Editing a nanobody against ADP-ribosylation/Crystallin J1

The target is ADP-ribosylation/Crystallin J1 from Rhodococcus sp. AW25M09.

Target sequence: MRATTLPHGLDVGAAVATTAGRLRADCVIHTVGPRYSPHEDRSELLRSCYARSLALAASMNLKSIAFPLISGGSYGWPMHDAVTQQVVAVKAARPSVELVMLVAYSRESADLTRRLVG

Starting nanobody binder, numbered sequentially like the target rather than by an antibody scheme: EVQLQASGGGLVQAGGSLRLSCAASRSISGILHGGWYRQAPGKQRELVASILDGGGTVYPDSVKGRFAISRDNAENTVYLQMNSLKPEDTAVYYCNTVLDYNKSFWGQGTQVTVSS

The predicted pose of the binder on its target:
């Protein structure tokens, strides 16, 4: 889900689906995560990335979706905040997709994610 | 329209304690997240505590073991207990609530000042 090259014209918080090419998945959903801001709350935009991707997956009748930690790393979101937003956003979306996978890239983020998901 | 009222800030000496409250103006259902953030002048806003509907809590290392978040669903209030306060905890503290369907609300800030 995290893209190093964003589709042309895609607004922050929006999502579009493309074919997966050579990936072992039915499709790839592209979304634009917000950079972290010291002066502006962009949490709603970050949560929109998850919500819109889940809605798109449901409309395409996908059975599963996997998410990285959107806006982590070079986009500057502190890890604890980013994981909180991710879990909150998935819960708030009340997804109909059968399986939502939250892929963690460190033991620390995995432990925190597991504690929040419950 | 729901409004969040943050209160409990003030001036306290290092080592002291404060308890912040974030009360909703009316009963609301579907609370998924109660959060406390802080921002000192010239610094980034940062999350200091979160509590989710299942009871799971999040604290950054800077406050872990000193701050405790809790909530009282019957009173629509989220609390932040702050112990062992340090001068670096000086900031404006803001509360936030996220509901079902990604609806969110922010309280006005409450100033916390910790003197040495």
């Amino acid at each position: 889900m995290r893209a190093t090259t964003l589709p042309h014209g895609l607004d922050v918080g929006a999502a579009v689906a493309t074919t997966a090419g050579r990936l072992r998945a039915d499709c790839v959903i592209h979304t634009v995560g917000p950079r972290y801001s010291p002066h502006e709350d962009r949490s709603e935009l970050l949560r929109s990335c998850y919500a819109r991707s889940l809605a798109l997956a449901a409309s395409m009748n996908l059975k599963s979706i996997a998410f990285p930690l959107i806006s982590g790393g070079s986009y500057g979101w502190p890890m604890h905040d980013a994981v909180t937003q991710q879990v909150v956003a998935v819960k708030a979306a009340r997804p109909s997709v059968e399986l939502v996978m939250l892929v963690a890239y460190s033991r620390e983020s995995a432990d925190l994610t597991r504690r929040l998901v419950g | 329209e729901v409004q969040l009222q943050a209160s409990g800030g003030g001036l306290v000496q290092a080592g002291g304690s404060l308890r912040l409250s974030c009360a909703a103006s009316r009963s609301i259902s579907g609370i998924l997240h109660g959060g406390w953030y802080r921002q000192a002048p010239g610094k980034q806003r940062e999350l200091v505590a979160s509590i989710l509907d299942g009871g799971g809590t999040v604290y950054p290392d800077s406050v872990k073991g000193r701050f405790a978040i809790s909530r009282d669903n019957a009173e629509n209030t989220v609390y932040l207990q702050m112990n062992s306060l340090k001068p670096e905890d000086t900031a404006v503290y803001y509360c936030n609530t996220v509901l079902d369907y990604n609806k969110s609300f922010w309280g006005q800030g409450t100033q916390v000042t910790v003197s040495s």

All structures and binding outcomes here are computed predictions, not measurements.

With L32Y, T57Y, V98T and S104T, is the binder predicted to become less sticky toward the target? Yes, far less, and the starting design remains the parent sequence. In it, CDR1's L32 rests on the target's A92, CDR2's T57 makes a backbone hydrogen bond to target R115, and CDR3's V98 and S104 meet target R47. The variant cannot be placed reliably, so its contacts are unknown.

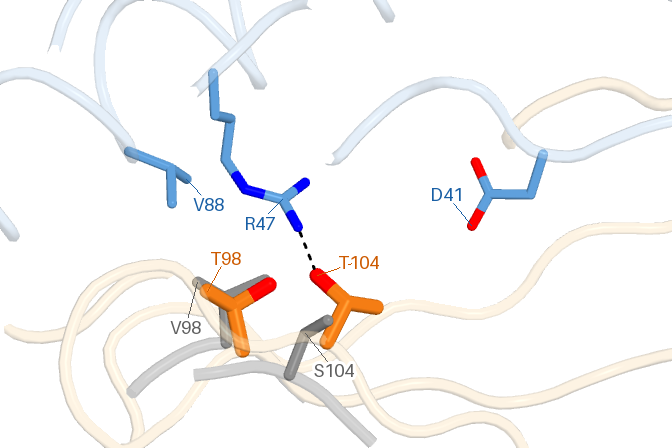
S104T and V98T near target D41, R47 and V88, with old side chains gray, new ones orange and target residues blue. Each close-up shows one of several predicted models, with close polar atoms joined by dashes; a bond that most other predictions lack is treated as absent in the text.

Does G54D hurt the binder's predicted binding? No, it helps. This CDR2 glycine has no steady partner, whereas aspartate forms a salt bridge with the target's K91. The added charge pairing probably outweighs the packing that binder H33 and L52 lose. G54D joins the parent sequence.

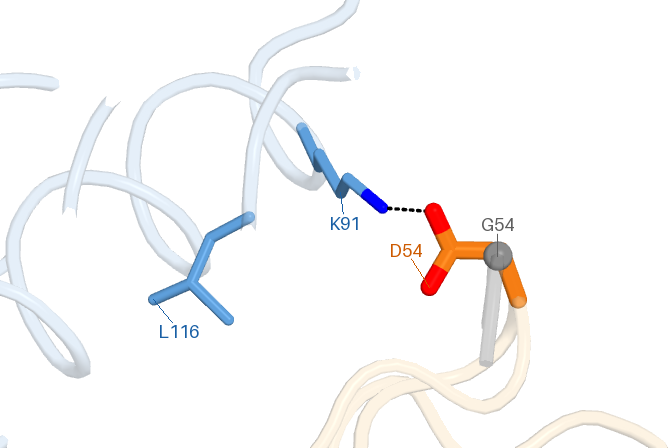
G54D near target K91 and L116.

After L32F, D53N, D100L and N102S, is the binder expected to attach better than before? No, far less well, and no dependable complex emerges. The variant removes two acids, including D53, which pairs with the target's K91, and shortens N102, which hydrogen-bonds to target R47. Either change could matter, as could the bulkier F32 beside target V88 and A92.

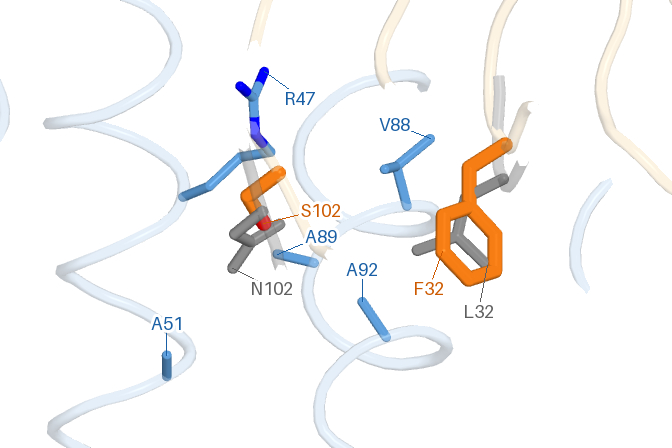
N102S and L32F near target R47, V88 and A92.

Do D53S, V58L and N102L reduce predicted binding? Yes, they reduce it. In the parent sequence, D53 pairs with the target's K91, CDR2's V58 nestles against target H80, L112 and L116, and N102 bonds to target R47. The variant's placement is too uncertain to show what replaces these contacts.

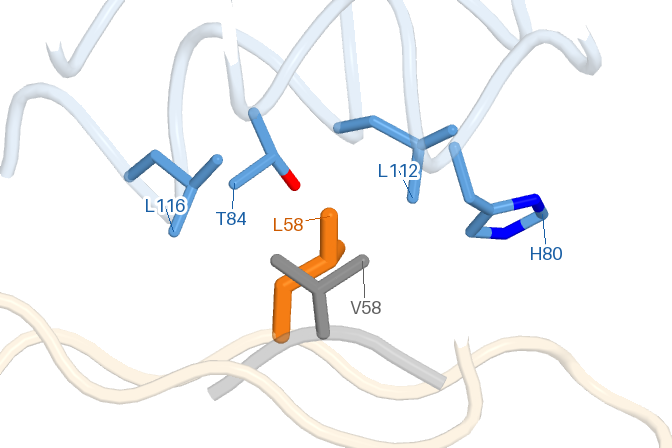
V58L near target H80, L112 and L116.

With L52M, N102D and S104N, does the modelled binder become less sticky? No, it is about equally sticky, and the parent sequence stays. In CDR2, M52 keeps leucine's contact with the target's L116 and adds target T84 and V88. However, D102 gives up target R47 and sits near the like charge of target E44, while N104 keeps only its bond to that arginine. Gains and losses may cancel.

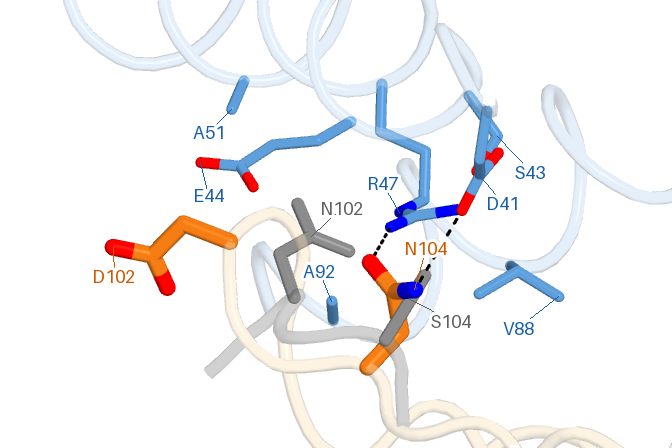
S104N and N102D near target E44 and R47.

Do L32F, D53N, D54H and V98A hurt predicted binding? Yes, badly, leaving no trustworthy arrangement of the complex. Both aspartates that pair with the target's K91 disappear, and alanine offers less surface than valine to target R47 and V88. These are plausible costs, but none is tested alone.

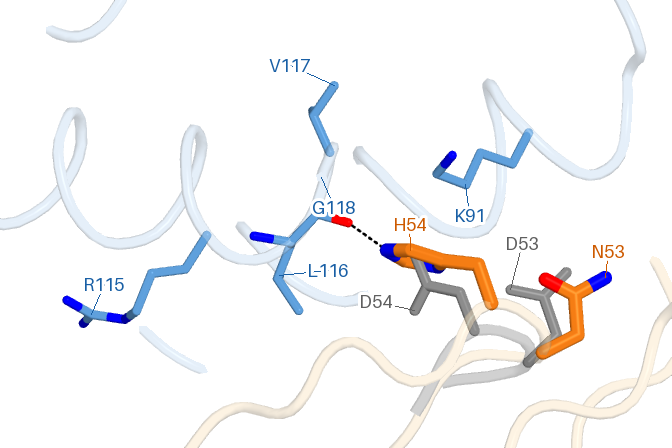
D54H and D53N near target K91, R115 and L116.

After L32E, G56M, V98I and N102L, is the binder expected to attach better? Yes, it attaches better, and all four edits enter the parent sequence. L102 keeps asparagine's backbone bond to the target's R47 and trades the side-chain bond for packing against target V88, A89 and A92. I98 holds valine's contacts with target R47 and V88, M56 in CDR2 reaches target R115, and E32 still touches target A92. Fuller cover of a nonpolar helical surface may explain the gain, though the credit belongs to the set.

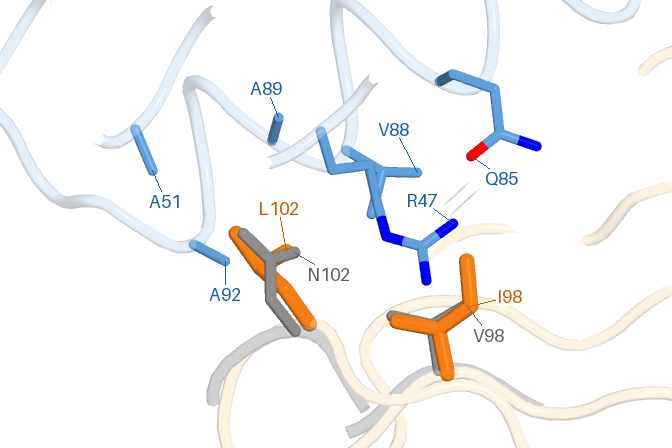
N102L and V98I near target R47, V88, A89 and A92.

Do S50L, V58T and I98Q reduce predicted binding? Yes, sharply, and the model cannot settle on a placement. Threonine brings a hydroxyl to the site beside the target's L112 and L116, and glutamine brings an amide to the site beside target V88. Polar groups may suit these greasy surfaces poorly. CDR2's S50, which only grazes target T84, also grows larger.

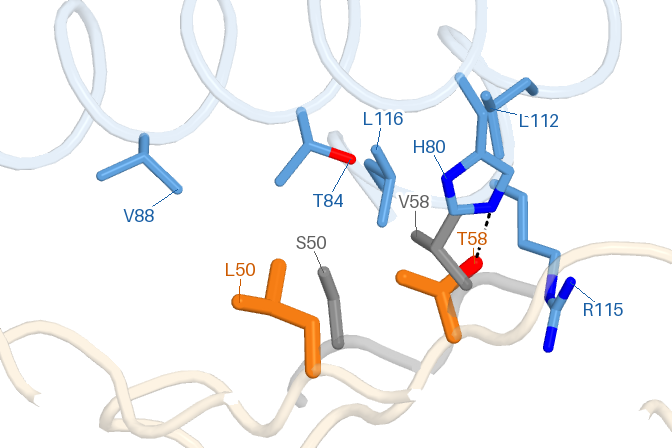
V58T and S50L near target H80, T84, L112 and L116.

With D54N, M56P and T57V, is the binder predicted to become less sticky? Yes, less sticky. N54 turns the salt bridge with the target's K91 into a neutral hydrogen bond, and binder D53 loses its bridge too. P56 shifts contact from target R115 to L116, while V57 keeps the backbone bond to target R115. The lost charge pairing is a likely cause.

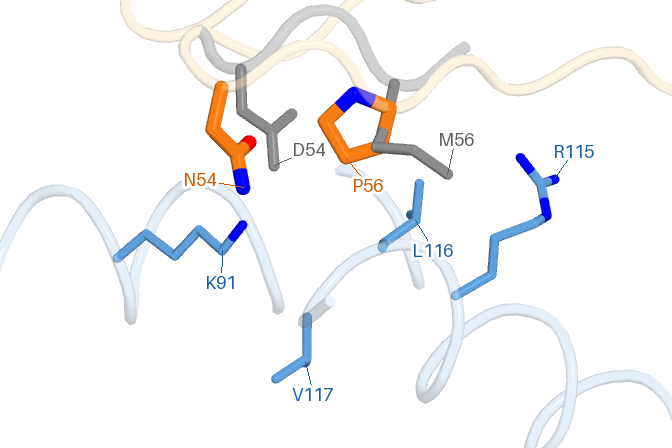
D54N and M56P near target K91, R115 and L116.

Do D53R, K103R and S104T hurt predicted binding? Yes, severely. R53 exchanges the salt bridge with the target's K91 for a position near the like charge of target R94. T104 loses serine's hydrogen bonds to target D41 and S43, and binder L102 loses packing on target R47 and V88. CDR3 position 103 only skims the target with either side chain. The weakened CDR3 contacts may contribute.

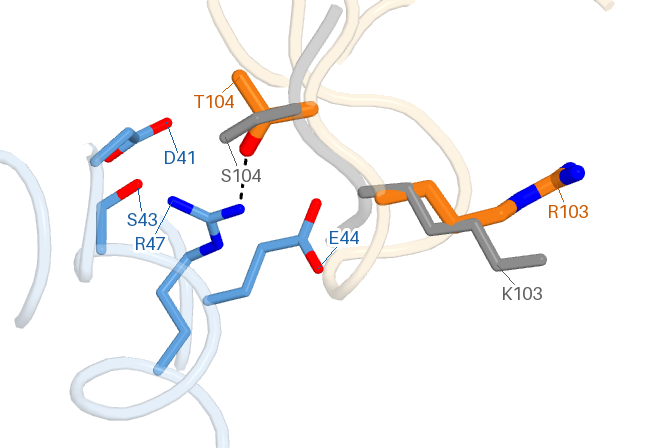
S104T and K103R near target D41, S43, E44 and R47.

After D53R, T57I and S104T, is the binder expected to attach better? No, less well. R53 again leaves the target's K91 and approaches target R94, although binder E32 now pairs with that arginine. I57 retains the backbone bond to target R115. T104 bonds to target S43, E44 and R47 but again misses D41, hinting that serine fits this polar cluster better.

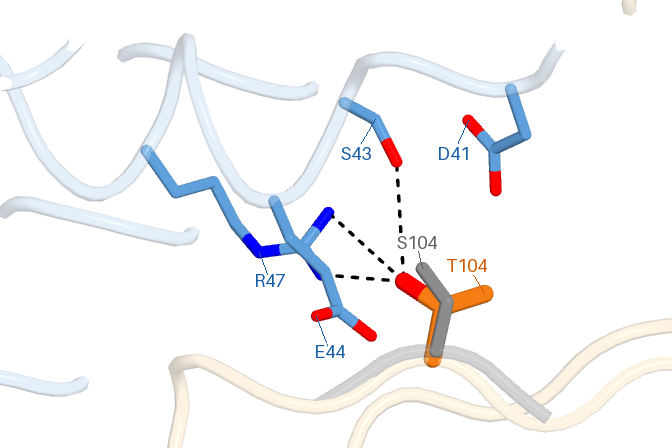
S104T near target D41, S43, E44 and R47.

Do H33D, T57A, I98E and S104G reduce predicted binding? Yes, greatly, with no credible binding position found. CDR1's H33 and CDR3's I98 both lie against the target's V88, where acids would probably be costly to bury. Glycine also removes the hydroxyl that S104 offers to the polar cluster around target D41.

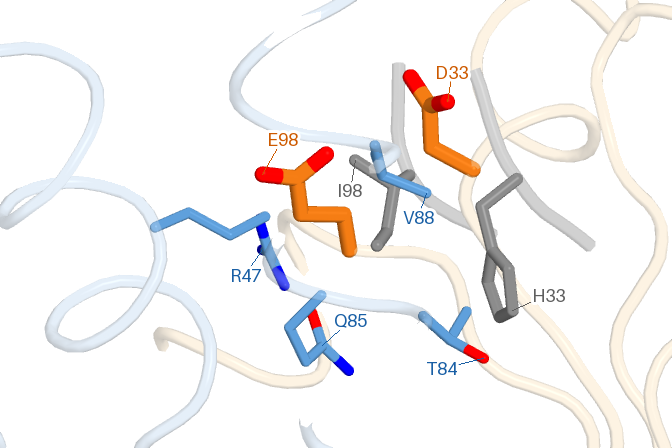
I98E and H33D laid onto the parent sequence's pose, near target R47, T84 and V88.

With T57I, V58L and K103R, does the modelled binder become less sticky? Yes, much less, and its placement is unresolved. In the parent sequence, T57 bonds to the target's R115 through the backbone, V58 meets target H80, L112 and L116, and K103 hardly reaches the target. These contacts do not explain so large a drop from fairly mild substitutions.

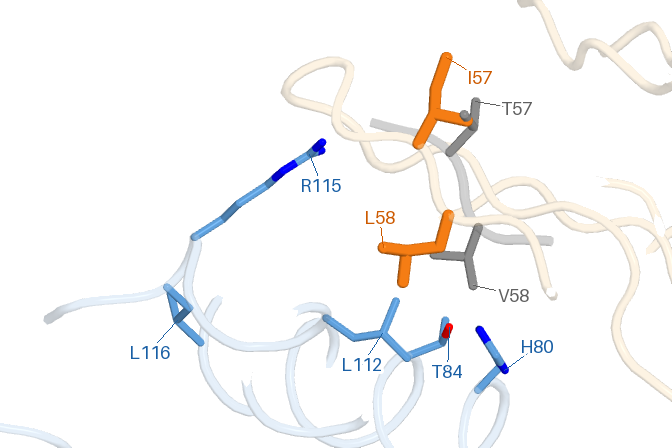
V58L and T57I near target H80, L112, R115 and L116.

Does L102F hurt predicted binding? Yes, it hurts. Phenylalanine keeps the backbone bond to the target's R47 and gains target A51 and A93, but loses target V88, while binder Y101 loses target A93. The rigid ring may fit this arrangement less well than leucine does.

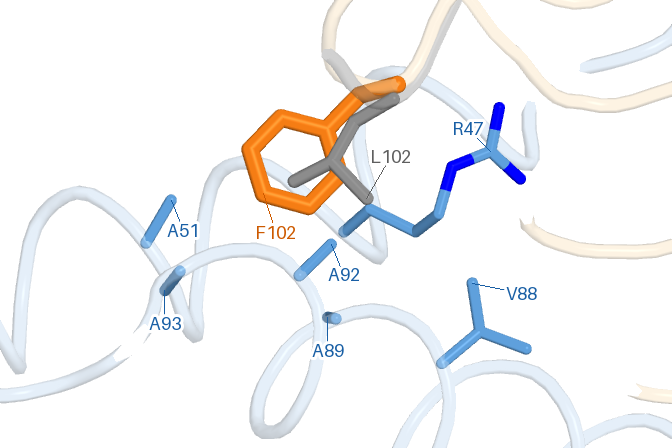
L102F near target R47, A51, V88 and A93.

After D53R, T57I and V58L, is the binder expected to attach better? Yes, it attaches better, and this variant becomes the parent sequence. L58 keeps valine's partners, the target's H80, L112 and L116, perhaps filling the site more fully, and binder framework residue Y37 gains a hydrogen bond to target D81. Yet R53 trades its salt bridge for proximity to target R94, and I57 loses the backbone bond to target R115. The contacts explain the gain poorly. Each edit has also appeared in a losing variant, so the combination seems to matter.

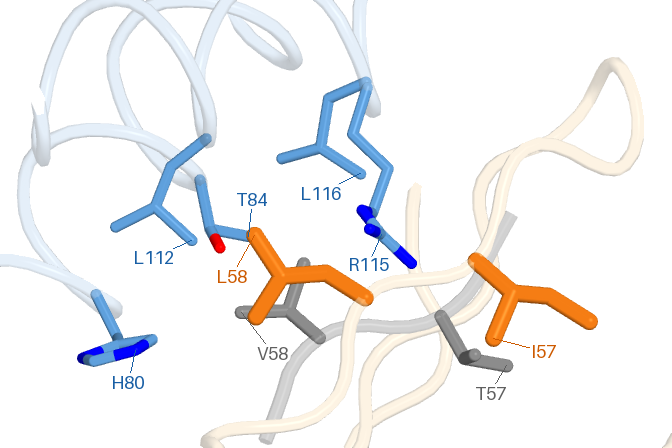
V58L and T57I near target H80, L112, R115 and L116.

On this parent sequence, does L102F reduce predicted binding? No, binding holds, but the edit is not kept. Leucine here contacts only the target's R47, so there is no contact with target V88 to lose, which may be why the outcome differs from before. The ring adds target E44 and A51, while binder S104 loses its backbone bond to target E44.

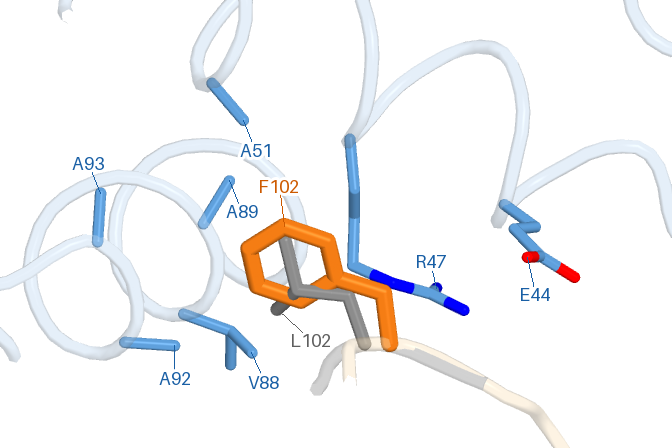
L102F near target E44, R47 and A51.

With K103N, is the binder predicted to become less sticky? No, it is about equally sticky. Both side chains only brush the target's E44 and R47, so the charge seems to add little. Binder S104 loses its bond to target S43, and the parent sequence keeps lysine.

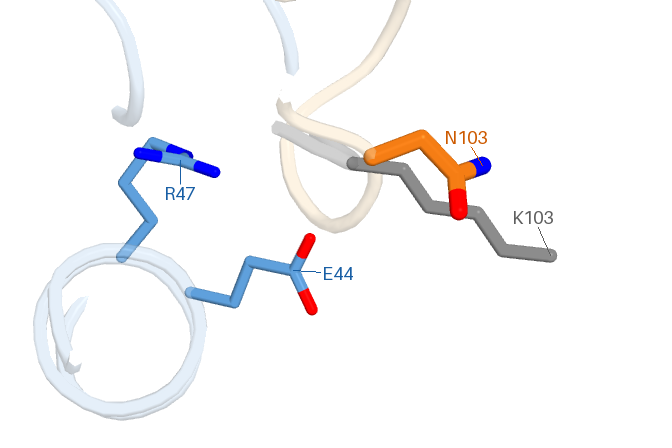
K103N near target E44 and R47.

Does I57L hurt predicted binding? No, binding is essentially unchanged. Both isomers make only glancing contact with the target's R115 and L116, which probably leaves their shape unimportant. Isoleucine stays.

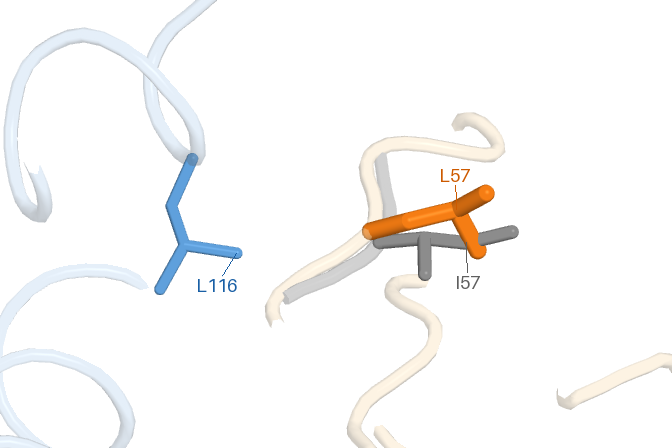
I57L near target L116.

After S50D, L58I, I98V and S104T, is the binder expected to attach better? No, far less well, and the complex cannot be modelled with confidence. The variant puts a charge beside the target's T84, reshapes the side chain against target L112 and L116, trims the one on target V88, and replaces the serine that bonds to target D41. Their separate effects are unknown, and the parent sequence stands.

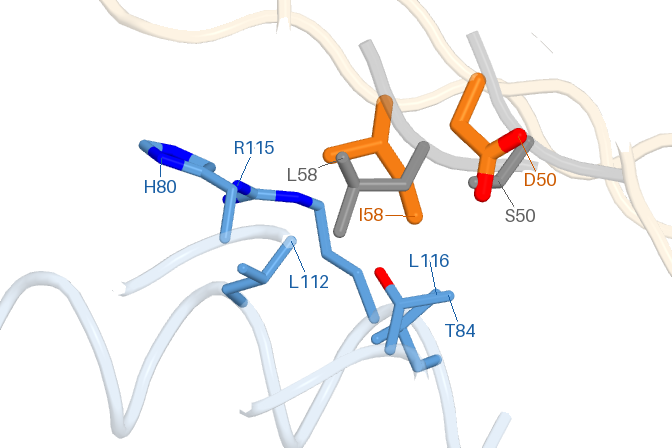
L58I and S50D near target H80, T84, L112 and L116.

The best design carries L32E, D53R, G54D, G56M, T57I, V58L, V98I and N102L, and is predicted to bind far better than the start.

Final sequence: EVQLQASGGGLVQAGGSLRLSCAASRSISGIEHGGWYRQAPGKQRELVASILRDGMILYPDSVKGRFAISRDNAENTVYLQMNSLKPEDTAVYYCNTILDYLKSFWGQGTQVTVSS

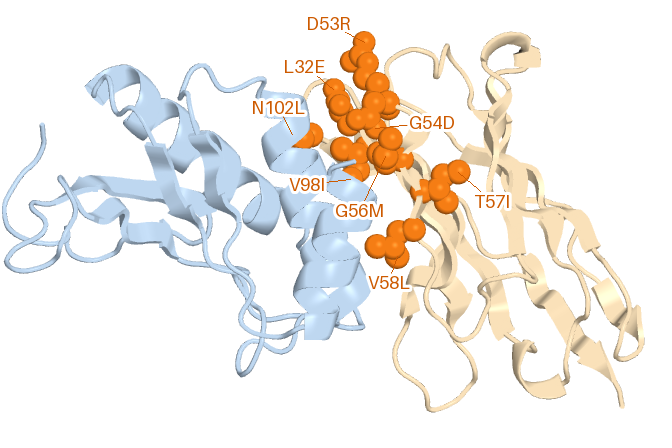
The whole final complex, with the target pale blue, the binder pale orange and side chains that differ from the start as orange spheres.

The predictions favor an acid at binder position 54 facing the target's K91, the only gain traced to a single edit. They also favor nonpolar side chains on the target's helices: L58 against target H80, L112 and L116, L52 against target V88 and L116, and I98 against target R47 and V88, with binder H33 also covering that valine. At binder position 102, leucine does as well as phenylalanine or better, and the backbone bonds to target R47.

The polar contacts favor a small hydroxyl at binder position 104, where serine bonds to target D41, S43 and R47. From the binder's framework, W106 bonds to target D41 and Y37 to target D81. Binder positions 57 and 103 tolerate the single swaps tried.

The predictions argue against removing the acid at binder position 54, placing polar or charged side chains at 58 or 98, putting acids beside target V88, and replacing S104 with threonine, although all these warnings come from variants with several edits. Binder R53, close to the like charge of target R94, is favored only as part of its combination.